Client: The target is a DNA-binding XRE family transcriptional regulator from Bacillales, possibly just one domain of it, and the binder is a nanobody.

Target sequence: MGLTLKQARQLAGLTQKEVAEVLGVHTHTYMKWERNPEEMSVGTAKQFSRIVKVEVNEIFFEDQSNLIRQNGGEQYVG

Starting nanobody: EVQLVESGGGVVQPGGSLRLSCVASRILSDDDIMAWYRQTPGNQRDWLATIFGDGTTNYADSVKGRFTVSRDNAKNTVYLQMNSLRPEDTALYYCRDIPDGYWGQGTLVTVSS

Where does the nanobody sit?

Consultant: The site includes the target's helical residues A12, E18, E21, V22, L23, Q47, R50 and I51, and its loop residues L14, G24 and K53. Numbering is sequential along each chain, with no antibody scheme. The structures and binding effects here all come from computation rather than measurement.

Client: With the starting nanobody as the baseline, what does P99L in CDR3 do?

Consultant: It is predicted to weaken binding. Proline rests against the target's A12, L14 and K53, whereas leucine reaches I51 instead. The binder's D31 also loses its backbone hydrogen bond to K53. The rigid ring may help hold this edge of the interface in place.

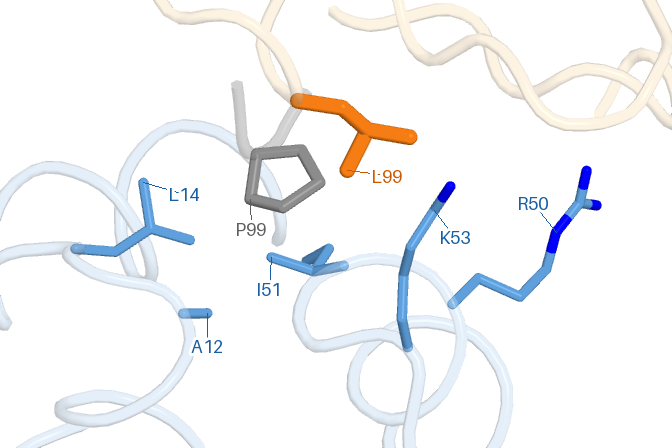
P99L near target A12, L14, I51 and K53, with the old side chain gray, the new one orange and target residues blue. Each close-up shows one of several predicted models, with close polar atoms joined by dashes; the text follows the consensus of the predictions, so the two can differ.

Client: What about F52T in CDR2?

Consultant: The modelled interaction gets much weaker, and no reliable pose emerges. Phenylalanine lies against the target's Q47 and I51, and a small, polar threonine probably cannot cover that surface.

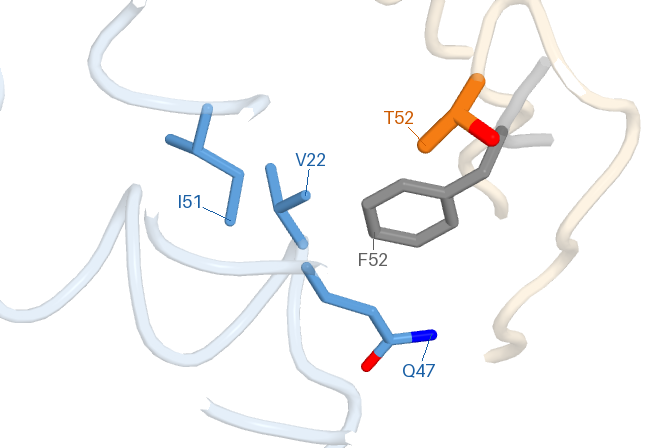
F52T with target V22, Q47 and I51.

Client: And D30N in CDR1?

Consultant: Predicted binding is essentially unchanged. Neither side chain keeps a steady contact with the target, so removing the charge seems to matter little. The baseline is still the starting nanobody.

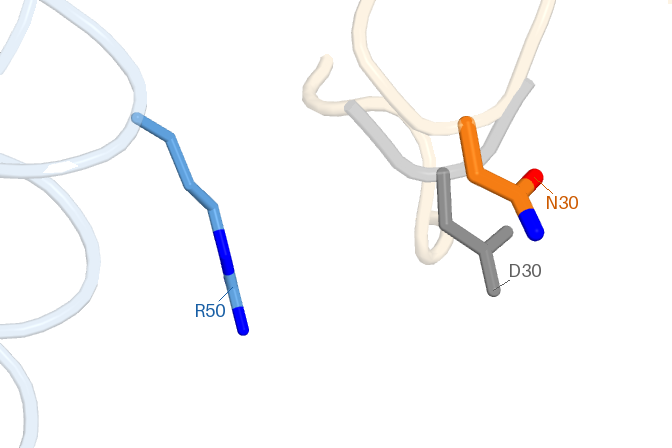
D30N with target R50.

Client: How does T50N/P99T fare, in CDR2 and CDR3?

Consultant: The pair is predicted to strengthen binding and becomes the baseline. Like threonine, the binder's N50 touches target V22 and hydrogen-bonds to its backbone. T99 keeps contact with K53 but leaves A12 and L14. Binder D100 gains a salt bridge to K53, while D31 loses its backbone bond there. This design alone cannot tell us which change helps.

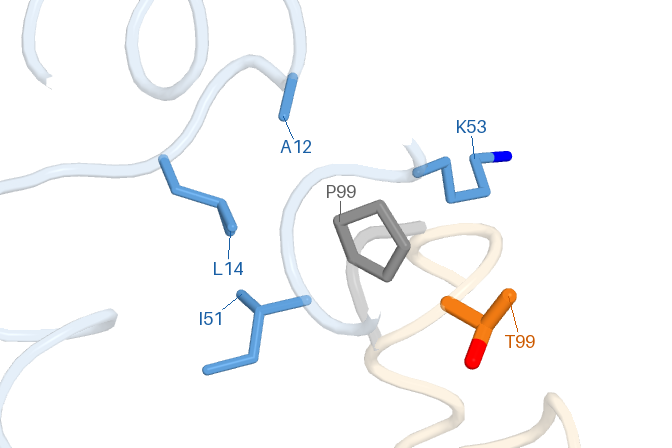
P99T with target A12, L14, I51 and K53.

Client: What does I33V in CDR1 do on top of that?

Consultant: The modelled interaction gets stronger, so V33 joins the baseline. Valine sits against the target's R50 and I51 just as isoleucine does, and binder T99 gains a hydrogen bond to the R50 backbone. Being one carbon smaller, valine may let the surfaces settle together more easily.

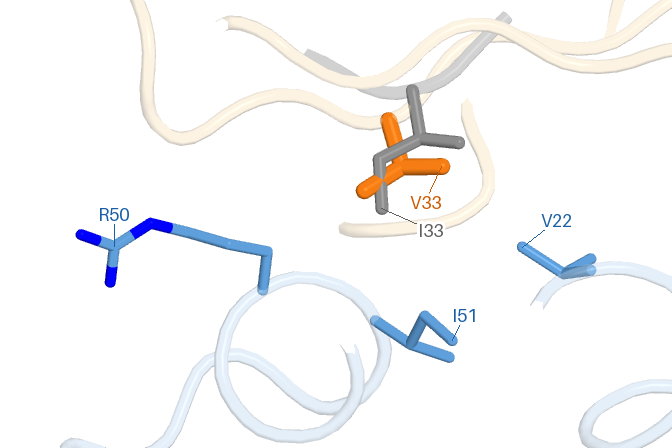
I33V with target V22, R50 and I51.

Client: What happens with N58Q/R96L, in CDR2 and CDR3?

Consultant: Binding is predicted to weaken sharply, with the nanobody's placement left uncertain. In the baseline, N58 hydrogen-bonds to the target's V22 backbone and touches G24, while R96 forms a salt bridge with E18. Glutamine may be too long for the former role and leucine has no charge for the latter, but their effects cannot be separated.

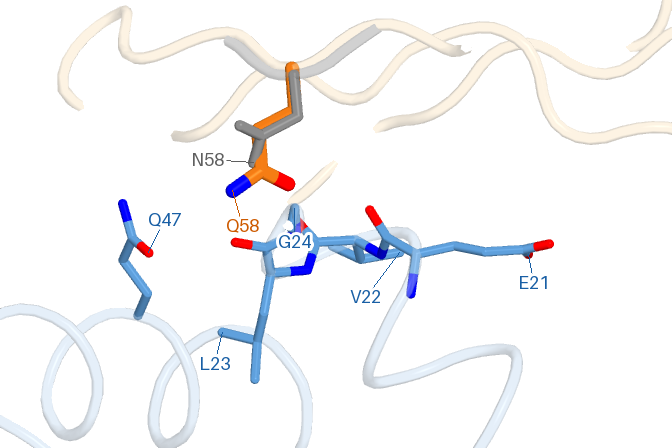
N58Q laid onto the earlier design's pose, with target E21, V22, L23, G24 and Q47.

Client: Suppose position 50 reverts, with N50T?

Consultant: That is predicted to weaken binding, so asparagine stays. Both residues touch target V22 and bond to its backbone, and binder N58 even gains contact and a backbone bond with L23. The contacts don't explain the loss, but the result suggests that T50N contributes to the earlier pair's gain.

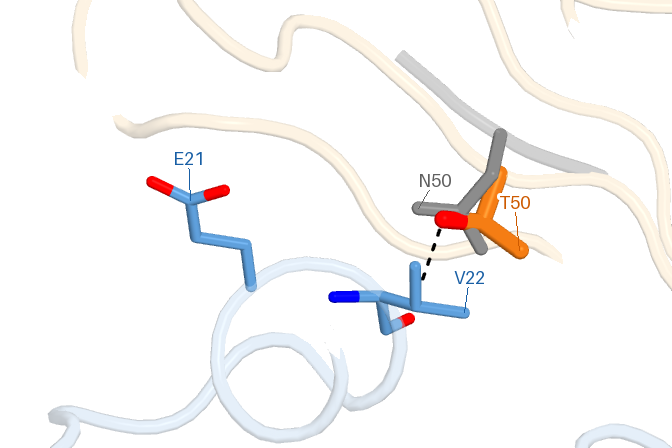
N50T with target E21 and V22.

Client: How about D31A in CDR1?

Consultant: The modelled interaction stays about the same. Aspartate only grazes the target's R50 in this baseline, and alanine rests against it with no evident benefit. D31 is retained.

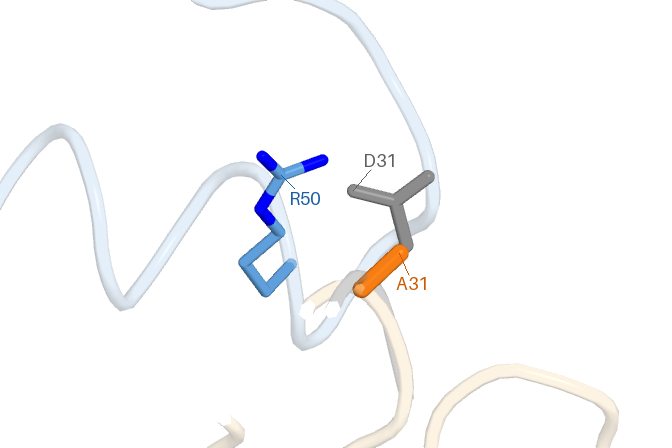
D31A with target R50.

Client: And R26V/V33P, both in CDR1?

Consultant: Together they are predicted to weaken binding. Position 26 has no lasting target contact either way, and proline meets the target's R50 and I51 as valine does. Proline might strain the backbone, but the contacts offer no explanation, and either change could be responsible.

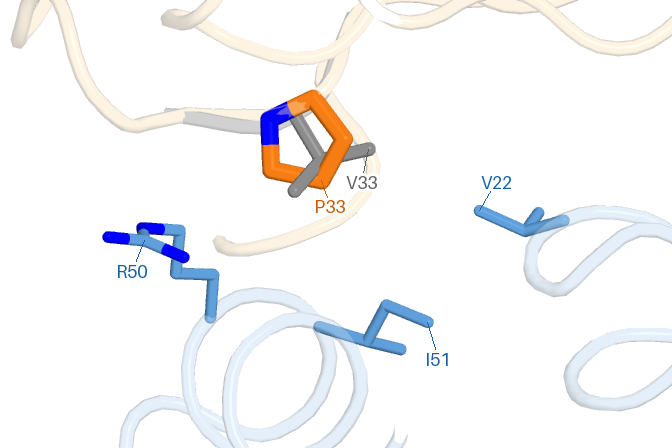
V33P with target V22, R50 and I51.

Client: What does F52W do?

Consultant: The modelled interaction gets weaker. Phenylalanine here touches the target's V22, Q47 and I51, and tryptophan adds L23 and R50. However, binder V33 shifts from R50 and I51 to V22, and T99 loses its bond to the R50 backbone. The larger ring seems to win its contacts at its neighbours' expense.

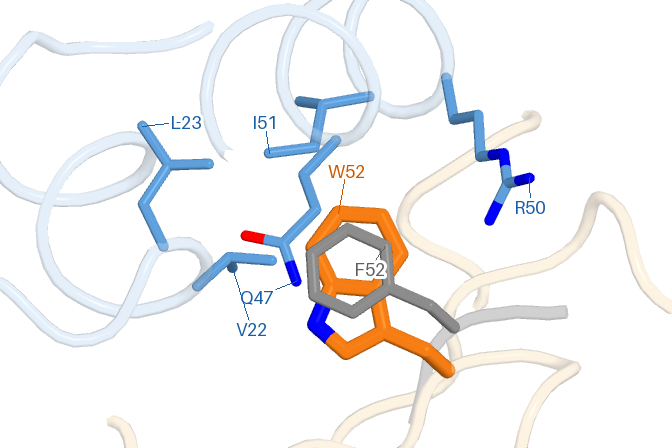
F52W with target V22, L23, Q47, R50 and I51.

Client: Suppose position 99 reverts, with T99P?

Consultant: This is predicted to strengthen binding, making I33V/T50N the baseline. Proline gives up threonine's bond to the target's R50 backbone but regains A12 and L14 alongside K53. Binder D31 recovers its backbone bond to K53, and D32 replaces D100 as that lysine's salt-bridge partner. The earlier pair therefore probably gains in spite of P99T.

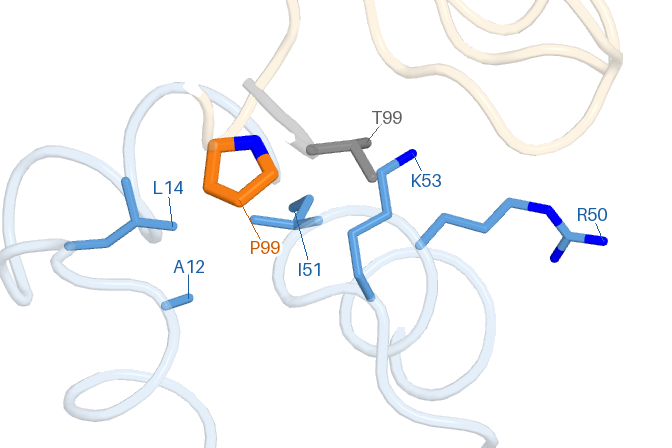
T99P with target A12, L14, R50, I51 and K53.

Client: What comes of V33I/N58R?

Consultant: The modelled interaction gets much weaker. Isoleucine keeps the contacts with target R50 and I51. Arginine keeps L23 and G24 and adds a hydrogen bond to Q47, but loses asparagine's bond to the V22 backbone. Binder D31 loses its salt bridge to R50, and both D31 and D32 let go of K53, which pairs with D100 again. The added bulk may displace CDR1, though neither change can be singled out.

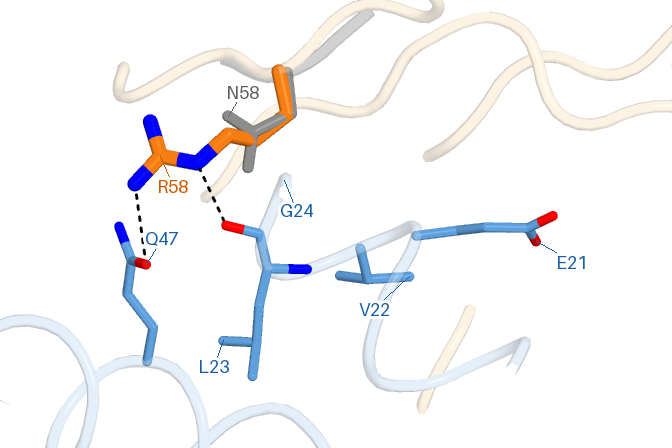
N58R with target E21, V22, L23, G24 and Q47.

Client: And N50L/F52S, both in CDR2?

Consultant: They are predicted to weaken binding greatly, and the complex has no dependable arrangement. Leucine's side chain cannot hydrogen-bond to the target's V22 backbone, and serine lacks the ring that covers V22, Q47 and I51. Either loss, or both, could account for it.

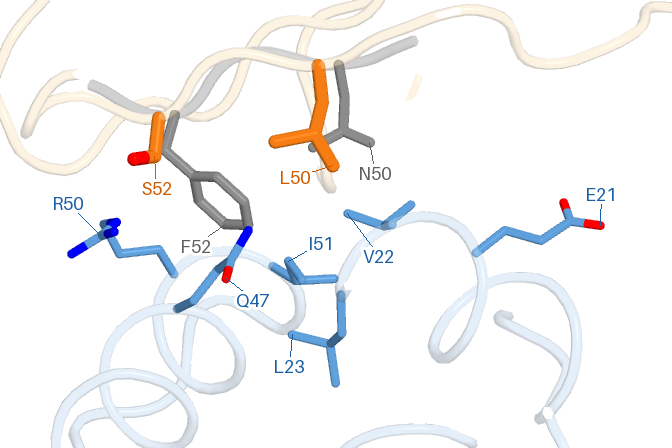
N50L/F52S with target E21, V22, L23, Q47, R50 and I51.

Client: How does F52W fare on this baseline?

Consultant: Here the modelled interaction gets far weaker. Tryptophan adds contact with target R50 and a hydrogen bond to the V22 backbone. But binder V33 trades R50 for V22, and D31 and D32 lose their links to K53, which turns to D100. Again, the bigger ring appears to crowd CDR1.

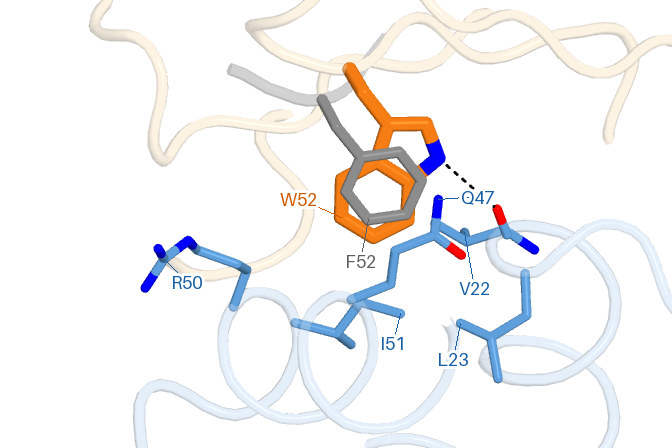
F52W with target V22, L23, Q47, R50 and I51.

Client: What about D30Y?

Consultant: Predicted binding holds about level, and the baseline stands. Aspartate and tyrosine each merely brush the target's R50. As with asparagine, this suggests a position at the fringe of the interface.

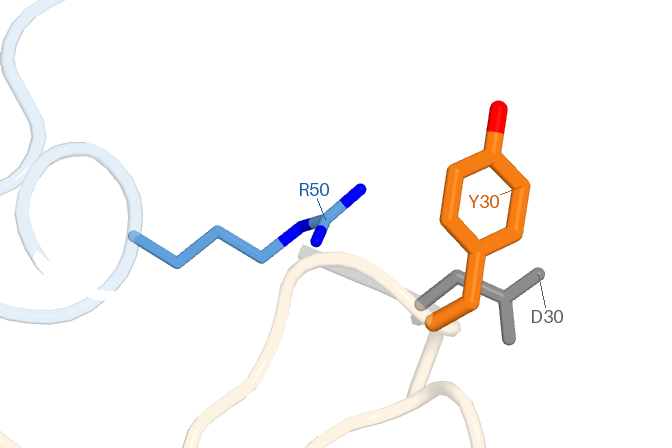
D30Y with target R50.

Client: What is the effect of R96V?

Consultant: It is predicted to weaken binding. The salt bridge to target E18 disappears, and the short, uncharged valine finds no steady contact to replace it. With R96 changed alone, this supports a useful role for the charge pair.

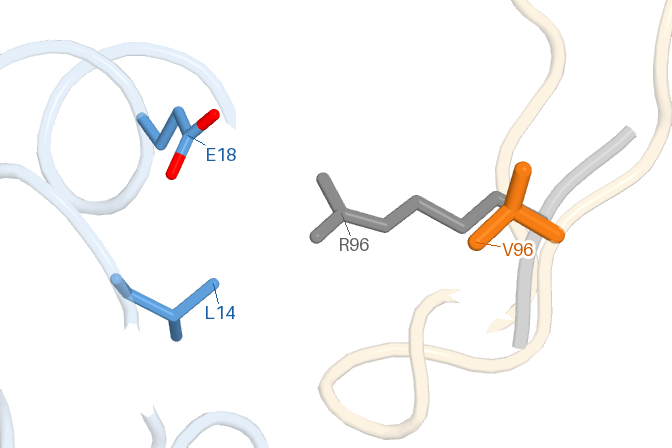
R96V with target L14 and E18.

Client: And F52E/I98M, in CDR2 and CDR3?

Consultant: The modelled interaction becomes much weaker, with no trustworthy pose. Both original residues lie against the target's V22 and I51. Glutamate would bring a charge to that hydrophobic patch, and methionine swaps a branched side chain for a flexible one. Other changes at 52 make glutamate the likelier cause, but neither is isolated.

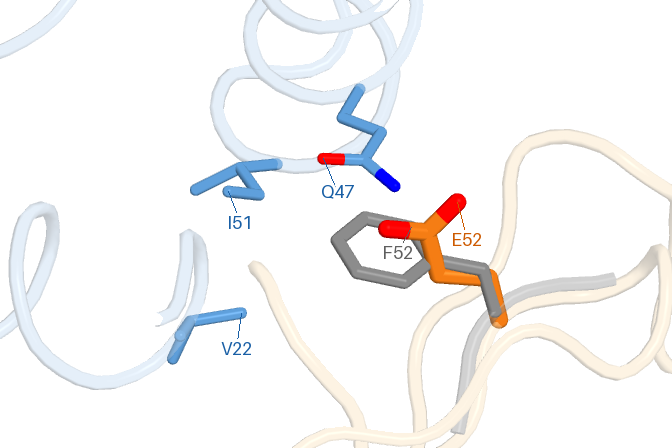
F52E laid onto the earlier design's pose, with target V22, Q47 and I51.

Client: How does D31Q do?

Consultant: Predicted binding hardly moves, so D31 stays. Glutamine loses the salt bridge to target R50 but keeps the backbone bond to K53, while binder R26 comes close to the like-charged K53. Taken with the alanine result, this suggests that the charge at 31 is dispensable.

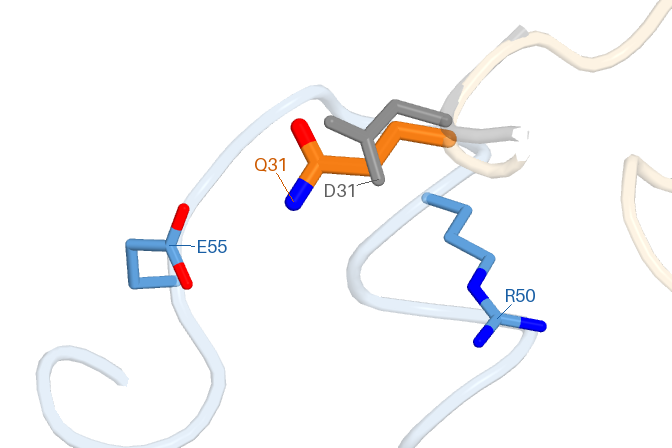
D31Q with target R50 and E55.

Client: What about N50R in the binder's CDR2?

Consultant: It is predicted to weaken binding severely, and the nanobody finds no convincing position. Asparagine fits against target V22 and bonds to its backbone. A long, charged arginine probably cannot be accommodated in that space.

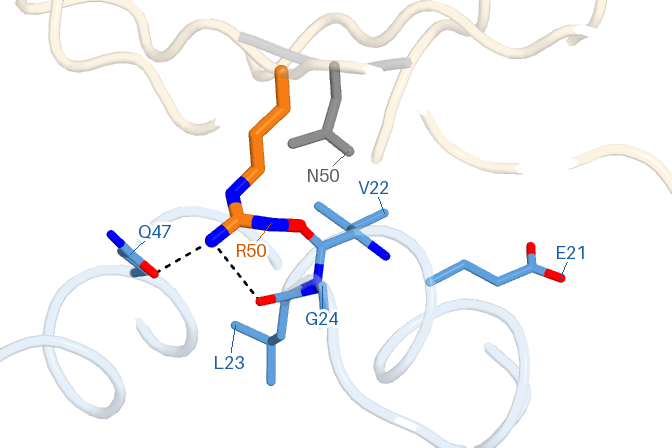
N50R with target E21, V22, L23, G24 and Q47.

Client: Which design is best overall?

Consultant: I33V/T50N, with the original P99 restored. It is predicted to bind much more strongly than the starting nanobody, and its modelled interface is confident.

Final nanobody: EVQLVESGGGVVQPGGSLRLSCVASRILSDDDVMAWYRQTPGNQRDWLANIFGDGTTNYADSVKGRFTVSRDNAKNTVYLQMNSLRPEDTALYYCRDIPDGYWGQGTLVTVSS

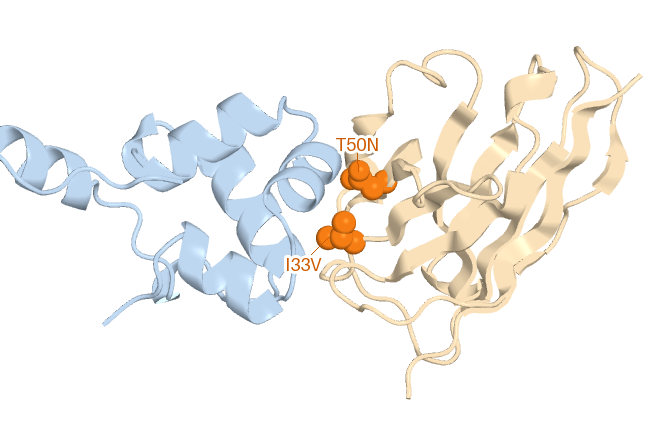
The whole final complex, with the target pale blue, the binder pale orange and the side chains that differ from the start as orange spheres.

Client: So what does this target want from a binder?

Consultant: The predictions favor close-fitting hydrophobic cover over the target's V22 and I51. Phenylalanine suits binder position 52, with a compact valine at 33 beside target R50 and I51. I98 shares that patch and framework W47 rests against target E21, though neither is changed on its own.

Along the target's V22 and L23 backbone, they favor short hydrogen-bonding side chains: asparagine at 50 and, on the less direct evidence of paired changes, at 58. They also favor arginine at 96 opposite target E18, and proline at 99 against A12, L14 and K53, with binder D31 and D32 holding that lysine. Positions 30 and 31 tolerate the side chains tried.

The predictions argue against tryptophan or small polar residues at 52, arginine at 50, leucine or threonine at 99, and losing the charge at 96. Extra contacts are no guide by themselves when a larger side chain disturbs the fit around it.